# Mutational analysis of a nanobody designed against a bacterial prolyl isomerase

The target was a peptidyl-prolyl cis-trans isomerase from a Gemmatimonadota bacterium.

Target sequence: MKPTRRGVSLSVAVALAIAACGDDVTGPQNPEDVTFAAALGINLSAMTKLPSGVYIQTVTEGTGGQLIANNLFVADYKGWFSNGTLFDSGRLEGFRLSEMIPGFTGGAIGMRTGEVRKIVAPSVLGYGGNPPRDSGIPPNAVLVFEVTLIQISP

Starting nanobody (VHH) sequence: EVQLVESGGGLVQPGGSLRLSCAASGRTISSYNMGWFRQAPGQEREFVALIRSEGDSTDYSDSAKGRFTISRDNAKNTVYLQMNSLKPEDTGVYFCAAIEIGAFPKYYWGQGTQVTVSS

A model of the two together, with the target as the first chain:
Amino acid sequence: MKPTRRGVSLSVAVALAIAACGDDVTGPQNPEDVTFAAALGINLSAMTKLPSGVYIQTVTEGTGGQLIANNLFVADYKGWFSNGTLFDSGRLEGFRLSEMIPGFTGGAIGMRTGEVRKIVAPSVLGYGGNPPRDSGIPPNAVLVFEVTLIQISP
Amino acid sequence: EVQLVESGGGLVQPGGSLRLSCAASGRTISSYNMGWFRQAPGQEREFVALIRSEGDSTDYSDSAKGRFTISRDNAKNTVYLQMNSLKPEDTGVYFCAAIEIGAFPKYYWGQGTQVTVSS
């Protein structure tokens, strides 16, 4: 039996974890302010810090033209919290890059087809203090993405 | 939450036309980006057309440009795809999607409607 997980007990523990994740932070967080789970492989000193505060690192080089904000694109992505929890993954299509969160948009600018890029976004360039309620994303979360660019369209 | 039901699919000869409809319920579509996607057997789902909540601006896949038109009627809570000059390669199941506007898209899918283009 899962006694601490009698749904409600797990919910209580999950609620405490949610509260800890949500209540650890009462304002904006930067990548420098958080500890990244080892499995994420984030070493900020090995990444390029953009003027916006977004960090990027090319894992696999791509070829061809560079992605710009007004391009339609196709990409696979994974998104994690700094603690290593995967909060979403999937394929993005039918959007222009400028329609993503500012940290994703700014982090993905310049990607070439076939490139795999790690992106670490400050909370203000992510969901900020008001993430979508059903997302499971705590307020003021620093976000980690890994993006594989599949296609750029004009 | 939002529920989508596609209709208007069927069998059509090459060069023919079909109009797909996507009736939404549970939520109004006015605040969503709405899209059409398609899937041929053994293939991944692919983007066809998008109409945005803001300004009703549209985008199309390369294969749809010039032949397909997406439109929406917020008063009827319905999205349409007018498909002209159909080709055999347009064959597949067509899905309507409601896409939450935000940092990361969340897709709510309909059940799909079959379009078959053959002589």
């Amino acid at each position: 039996m899962k006694p601490t997980r009698r749904g409600v007990s797990l919910s209580v523990a999950v609620a405490l974890a949610i509260a800890a994740c949500g209540d650890d932070v009462t304002g904006p967080q930067n990548p420098e302010d958080v500890t990244f789970a080892a499995a994420l492989g984030i070493n900020l000193s090995a990444m390029t810090k953009l003027p916006s505060g977004v960090y990027i690192q090319t894992v696999t080089e791509g070829t061809g033209g560079q992605l710009i904000a007004n391009n339609l694109f196709v990409a696979d992505y994974k998104g994690w919290f700094s603690n290593g929890t995967l909060f979403d993954s999937g394929r993005l299509e039918g959007f222009r890059l400028s329609e993503m969160i500012p940290g994703f948009t700014g982090g993905a600018i310049g990607m070439r087809t076939g490139e795999v890029r790690k992106i670490v976004a400050p909370s203000v360039l992510g969901y900020g203090g008001n993430p979508p309620r059903d997302s499971g994303i705590p307020p003021n979360a620093v976000l980690v993405f890994e993006v594989t660019l599949i296609q750029i369209s004009p | 939450e939002v529920q989508l039901v596609e209709s208007g699919g069927g069998l059509v000869q090459p060069g023919g036309s079909l109009r797909l409809s996507c009736a939404a319920s549970g939520r109004t579509i006015s605040s969503y980006n709405m899209g059409w996607f398609r899937q041929a057997p053994g293939q991944e789902r692919e983007f066809v057309a998008l109409i945005r909540s803001e300004g009703d601006s549209t985008d199309y896949s390369d294969s749809a440009k010039g032949r397909f038109t997406i439109s929406r009627d917020n008063a009827k809570n319905t999205v349409y795809l007018q498909m002209n000059s159909l080709k055999p390669e347009d064959t597949g199941v067509y899905f309507c999607a409601a896409i939450e506007i935000g940092a990361f898209p969340k897709y709510y899918w309909g059940q799909g409607t079959q379009v078959t283009v053959s002589s």

The target site combined strand residues (Tyr77, Arg91, Leu92), loop residues (Glu93 to Arg96, Tyr127) and the helical Glu99. The starting binder placed CDR3 against the aromatic residues and formed salt bridges through CDR2 and its framework. Numbering is sequential along each chain and follows no antibody scheme. All structures and binding effects were computed and would require experimental confirmation. Each step mutated the best design so far, termed the baseline.

## 1. Phe104Gln

Within the binder, Phe104Gln greatly decreased predicted affinity. In CDR3, Phe104 had rested against target Tyr77, Tyr127 and Phe145, whereas the variant could not be placed reliably. A polar amide presumably suited this aromatic cluster poorly. The starting design remained the baseline.

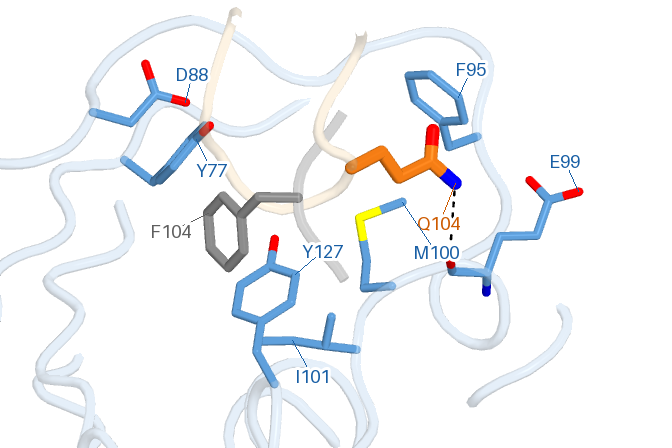
Phe104Gln (old side chain gray, new orange) is shown with target residues in blue, including Tyr77, Phe95 and Tyr127. The close-ups each come from a single predicted structure, whose polar contacts are dashed; only those that persist from model to model count as bonds in the text.

## 2. Pro105Ser

The Pro105Ser variant was modelled to bind far more weakly than the baseline and was discarded. CDR3 Pro105 had contacted target Leu92 and Phe95, and no dependable complex emerged with serine. The ring may have supplied both nonpolar surface and loop rigidity.

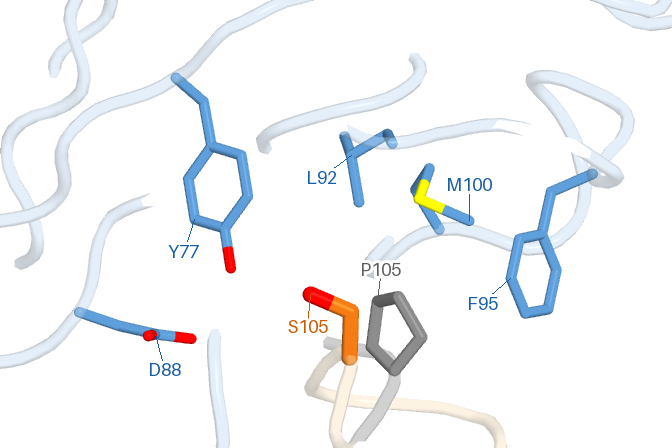
Pro105Ser is overlaid on the baseline pose beside target Leu92 and Phe95.

## 3. Arg52Phe/Ala103Ser

The computed affinity of Arg52Phe/Ala103Ser came out far behind that of the baseline, which was retained. CDR2 Arg52 had formed a salt bridge with target Glu99, despite lying near the like-charged Arg96, and CDR3 Ala103 had touched target Tyr127. The variant's placement was uncertain, and the two effects could not be separated.

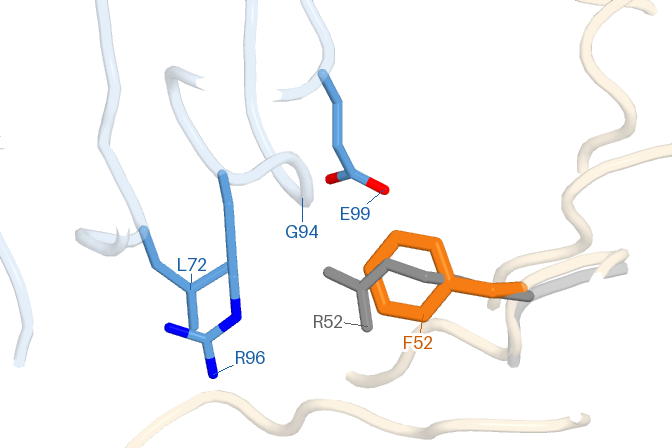
Arg52Phe is overlaid on the baseline pose near target Arg96 and Glu99.

## 4. Arg52Pro

Arg52Pro was predicted to bind much more loosely than the baseline and was dropped. No well-defined binding mode was found. Proline could not replace the salt bridge to target Glu99 and may also have distorted the CDR2 backbone.

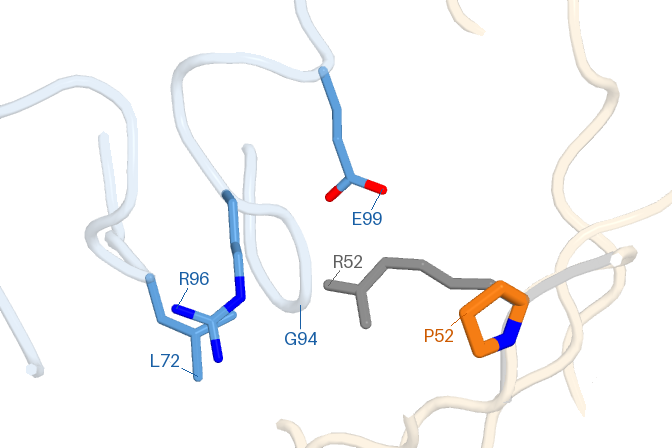
Arg52Pro is superimposed on the baseline pose with target Leu72, Arg96 and Glu99.

## 5. Gly102Tyr

The modelled interface of Gly102Tyr was better than that of the baseline. Glycine at this CDR3 position had made no consistent contact, whereas tyrosine lay against target loop residue Pro132. Aromatic rings pair well with proline, which plausibly explained the gain. This variant became the baseline.

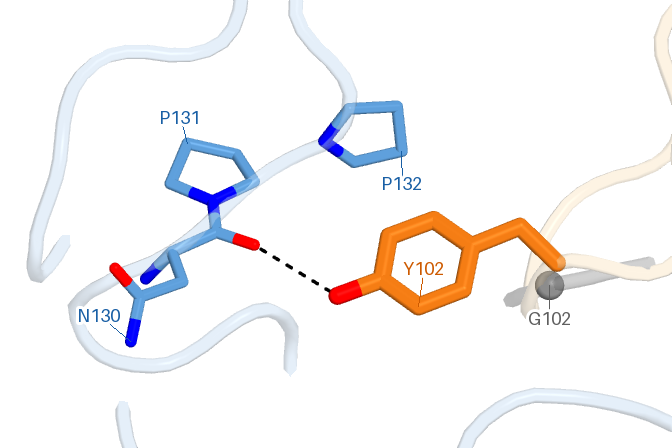
Gly102Tyr is shown beside target Asn130, Pro131 and Pro132.

## 6. Ala103Pro

With Ala103Pro, the binder was predicted to bind more tightly. Alanine had contacted only target Tyr127; proline kept that contact, added a hydrogen bond from its backbone to Tyr127, and reached target Pro132 and Ile137. The pose shifted, bringing binder Ile101 against target Glu99 and binder Tyr102 against target Tyr127. Proline may have held CDR3 in a more complementary shape. It was carried forward with Tyr102.

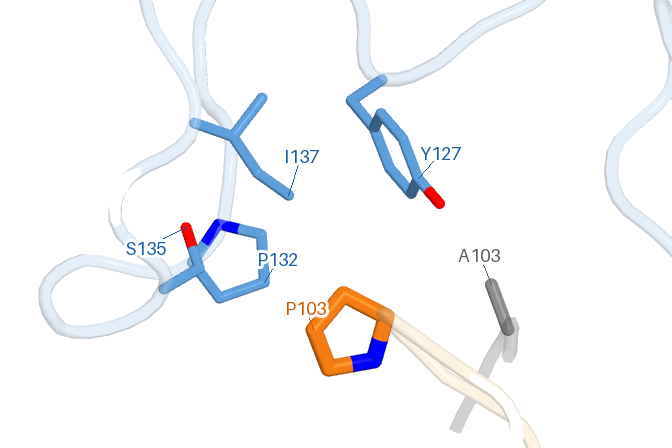
Ala103Pro is shown with target Tyr127, Pro132 and Ile137, with the previous binder overlaid on the new pose.

## 7. Asp59Thr/Pro105Gln

Asp59Thr/Pro105Gln sharply lowered the binder's expected affinity and was not kept. CDR2 Asp59 had contacted target Leu72 and paired with target Arg96, while Pro105 had met target Leu92 and Phe95. The variant lacked a reliable pose. The lost charge, the lost ring or both could have been responsible.

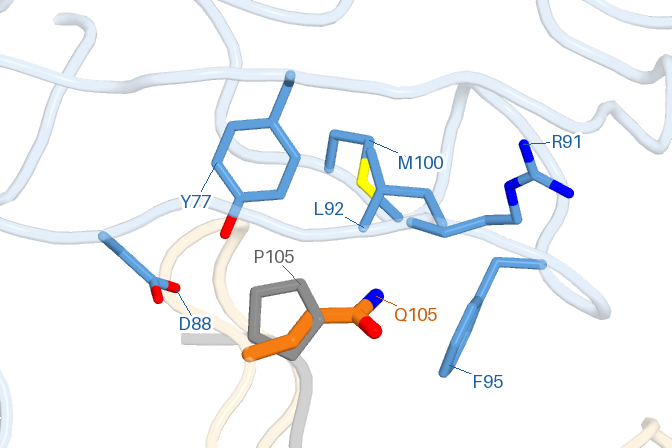
Pro105Gln is shown near target Tyr77, Leu92 and Phe95.

## 8. Pro103Phe

Predicted binding of the Pro103Phe variant was far weaker than that of the baseline. Phenylalanine retained target Pro132 but lost Ile137 and Tyr127, including the hydrogen bond. The pose moved, and the contacts gained by binder Ile101 and Tyr102 in step 6 disappeared. The larger ring probably displaced the loop, and proline was retained.

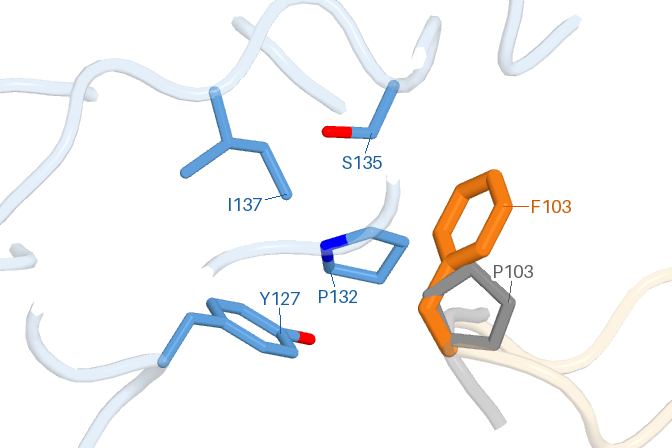
Pro103Phe is shown among target Tyr127, Pro132, Ser135 and Ile137.

## 9. Ile101Leu/Phe104Gln

Set against the baseline, the computed affinity of Ile101Leu/Phe104Gln came out far ahead, and both mutations were adopted. CDR3 Leu101 kept isoleucine's contacts with target Phe95, Glu99 and Met100. Phe104 had by now come to lie against target Phe87, Asp88, Tyr127 and Ile137; glutamine kept the Phe87 and Asp88 contacts and hydrogen-bonded to the Phe87 backbone. Target Phe95 exchanged binder Pro105 and Tyr107 for Asn33 and Leu50, and binder Arg52 gained packing against target Glu99.

The contrast with step 1 suggested that the shifted pose had given glutamine a polar partner on a target strand. However, neither mutation was tested alone on this baseline, so neither could be credited separately.

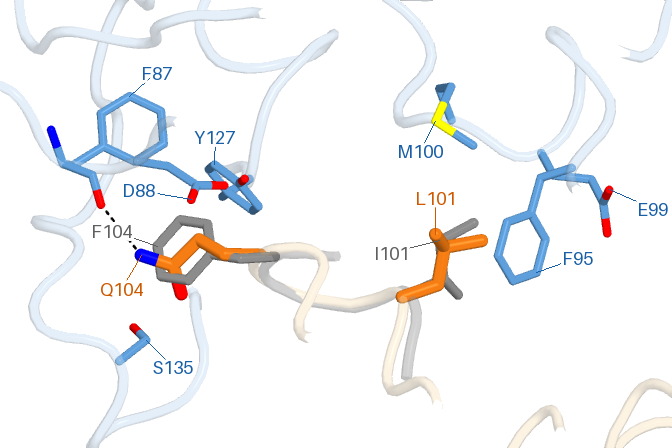
Ile101Leu/Phe104Gln is shown with target Phe87, Asp88, Phe95, Glu99 and Met100.

## 10. Leu50Lys/Pro103Ile

Leu50Lys/Pro103Ile gave much looser modelled binding than the baseline and was rejected. In CDR2, Lys50 traded leucine's contact with target Phe95 for a hydrogen bond to the target Gly94 backbone and a salt bridge with Glu99. Ile103 added contacts with target Phe87 and Ser135 but lost the hydrogen bond to Tyr127.

Binder Asn33 also left target Phe95, while target Glu99 lost packing from binder Arg52 and Leu101 and lay near the like-charged binder Asp59. These costs apparently outweighed the new contacts.

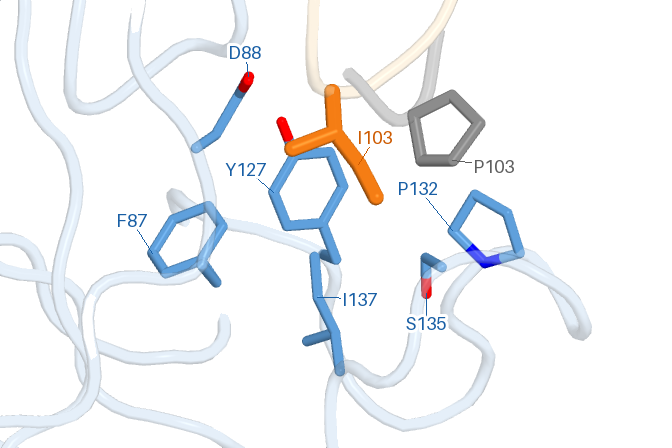
Pro103Ile is shown with target Phe87, Tyr127, Pro132, Ser135 and Ile137.

## 11. Tyr107Ser

The predicted interface of Tyr107Ser was far worse than that of the baseline, which stood. CDR3 Tyr107 had lain against target Glu93 and hydrogen-bonded to its backbone. The variant gave no convincing complex, perhaps because serine's hydroxyl could not reach as far.

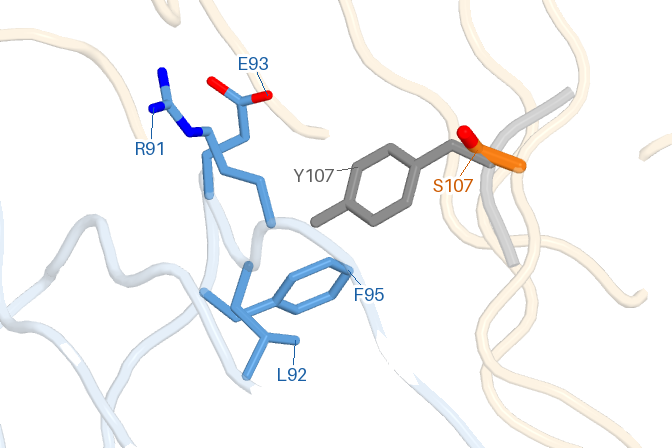
Tyr107Ser is overlaid on the baseline pose beside target Arg91, Leu92 and Glu93.

## 12. Leu50Tyr/Pro105Leu

With Leu50Tyr/Pro105Leu, the binder was expected to bind far less tightly, and neither mutation was kept. Leu50 had touched target Phe95, and Pro105 had sat against target Tyr77 and Leu92. The variant could not be positioned with confidence. Either larger side chain might have crowded the interface, and removing proline might have loosened CDR3.

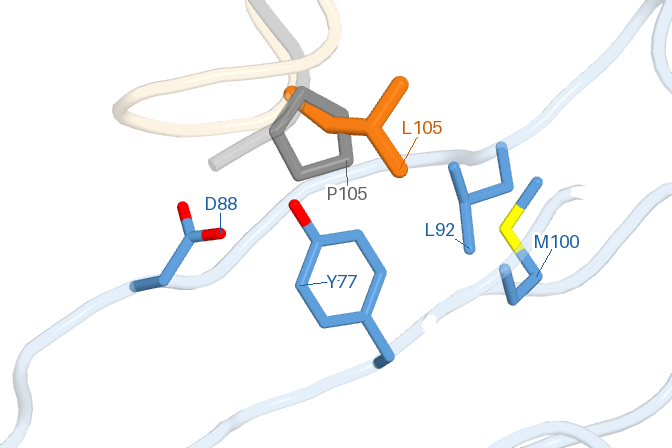
Pro105Leu is superimposed on the baseline pose near target Tyr77 and Leu92.

## 13. Leu101Tyr

Leu101Tyr greatly reduced the binder's computed affinity. Leucine had fitted against target Phe95, Glu99 and Met100, whereas tyrosine left the binding mode unresolved. Because isoleucine had also been accommodated, this space seemed to suit a medium aliphatic group better than a long aromatic one. Leucine was retained.

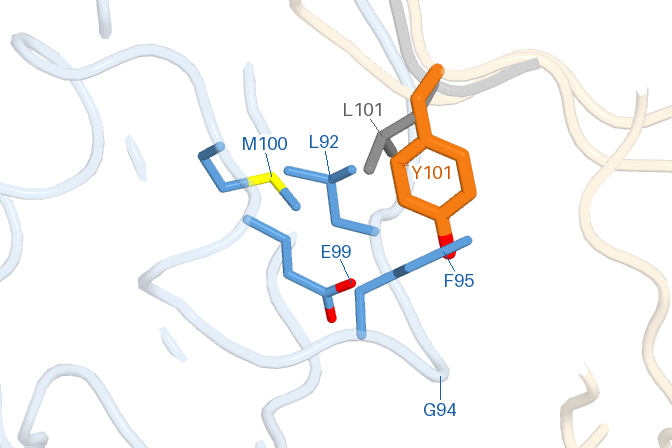
Leu101Tyr is overlaid on the baseline pose with target Phe95, Glu99 and Met100.

## 14. Arg52Asn/Asp59Ile

For Arg52Asn/Asp59Ile, modelled binding was much weaker than that of the baseline, which was kept. The mutations removed the CDR2 charges that had paired with target Glu99 and Arg96, and no trustworthy pose resulted. This was consistent with a role for the salt bridges, although neither was isolated here.

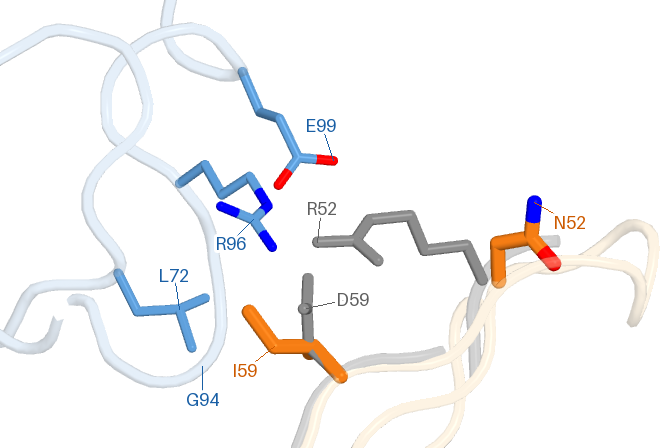
Arg52Asn/Asp59Ile is overlaid on the baseline pose near target Leu72, Arg96 and Glu99.

## 15. Gln104Glu

The predicted affinity of Gln104Glu fell far behind that of the baseline. Gln104 had hydrogen-bonded to the target Phe87 backbone and touched Asp88; the variant had no reliable placement. Although similar in shape, glutamate lacked the amide donor and was probably repelled by target Asp88. Glutamine stayed.

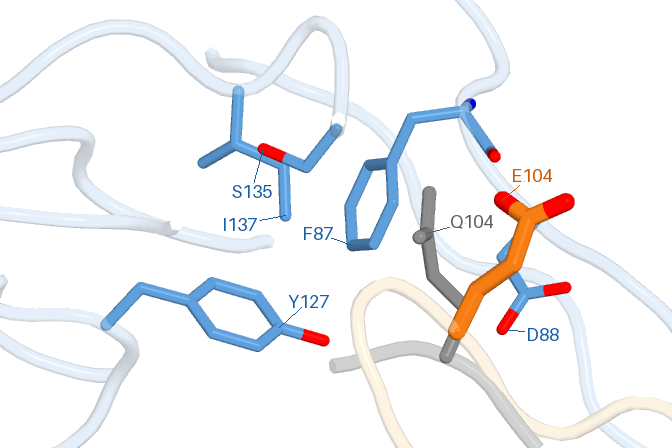
Gln104Glu is superimposed on the baseline pose beside target Phe87 and Asp88.

## 16. Pro103Asp

Pro103Asp was computed to bind far more loosely than the baseline and was discarded. Proline had nestled among target Tyr127, Pro132 and Ile137, whereas aspartate left the complex poorly defined. Burying a charge on that largely nonpolar surface was probably costly, as was losing the backbone restraint.

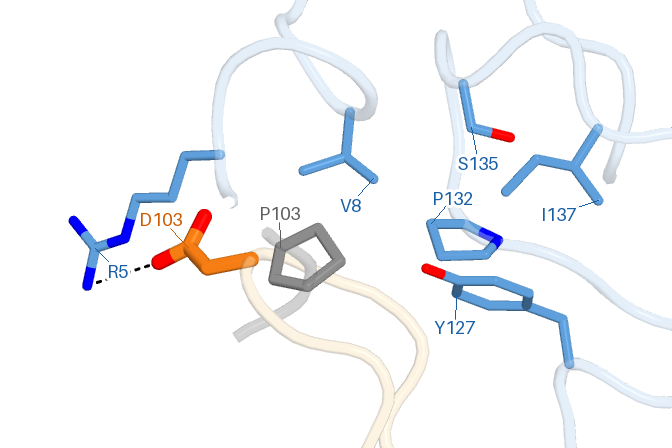
Pro103Asp is shown with target residues including Tyr127, Pro132 and Ile137.

## 17. Asp59Tyr

The modelled interface of Asp59Tyr was much poorer than that of the baseline, and the mutation was not adopted. No credible pose was obtained. Tyrosine could not preserve the salt bridge to target Arg96 and may have been too bulky beside target Leu72.

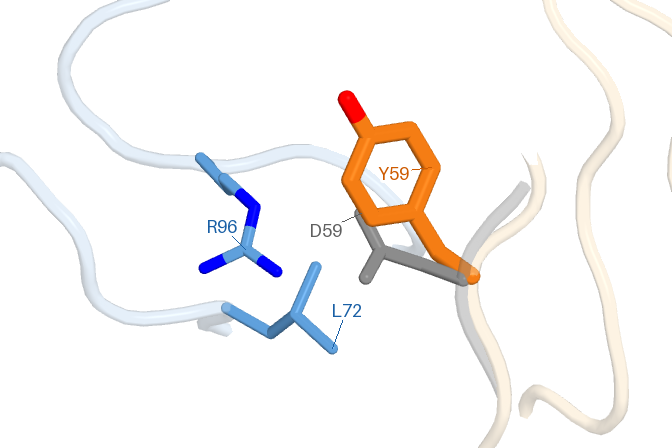
Asp59Tyr is overlaid on the baseline pose beside target Leu72 and Arg96.

## Final design and target preferences

The best design was Ile101Leu/Gly102Tyr/Ala103Pro/Phe104Gln, reached in step 9 and predicted to bind far better than the starting nanobody.

Final sequence: EVQLVESGGGLVQPGGSLRLSCAASGRTISSYNMGWFRQAPGQEREFVALIRSEGDSTDYSDSAKGRFTISRDNAKNTVYLQMNSLKPEDTGVYFCAAIELYPQPKYYWGQGTQVTVSS

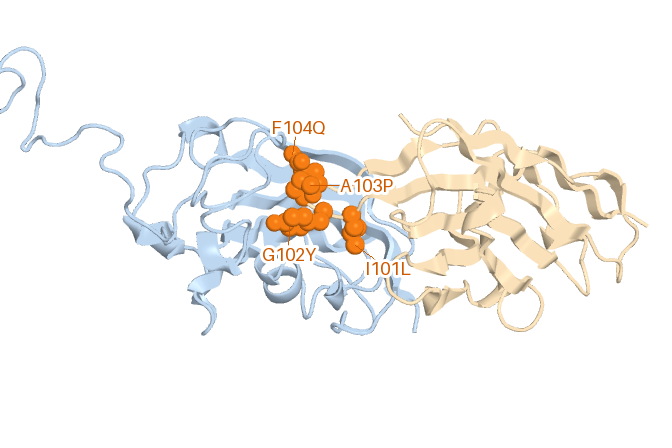
The final complex is shown with the target pale blue, the binder pale orange and the mutated side chains as orange spheres.

The predictions favored a CDR3 closely fitted to the target's nonpolar surface. This meant a medium aliphatic residue at binder position 101 against target Phe95 and Met100, and an aromatic ring at 102 against target Pro132. Proline was preferred at 103, facing target Tyr127 and Ile137, and at 105, facing target Tyr77 and Leu92. A neutral amide at 104 and tyrosine at 107 supplied hydrogen bonds to the target backbone, although Gln104 was favored only alongside the other three mutations.

Outside CDR3, the predictions favored keeping binder Arg52 and Asp59 opposite target Glu99 and Arg96. Binder Leu50 covered target Phe95 but was changed only in double mutants. Binder Asn33, Phe37, Glu44, Phe47 and Ile99 also made contacts but were never varied.

The models disfavored removing the CDR2 charges, replacing either proline, shortening Tyr107, placing tyrosine at 101, or introducing acids at 103 or 104. They also suggested that a mutation rejected in one pose could merit retesting once its neighbors had changed.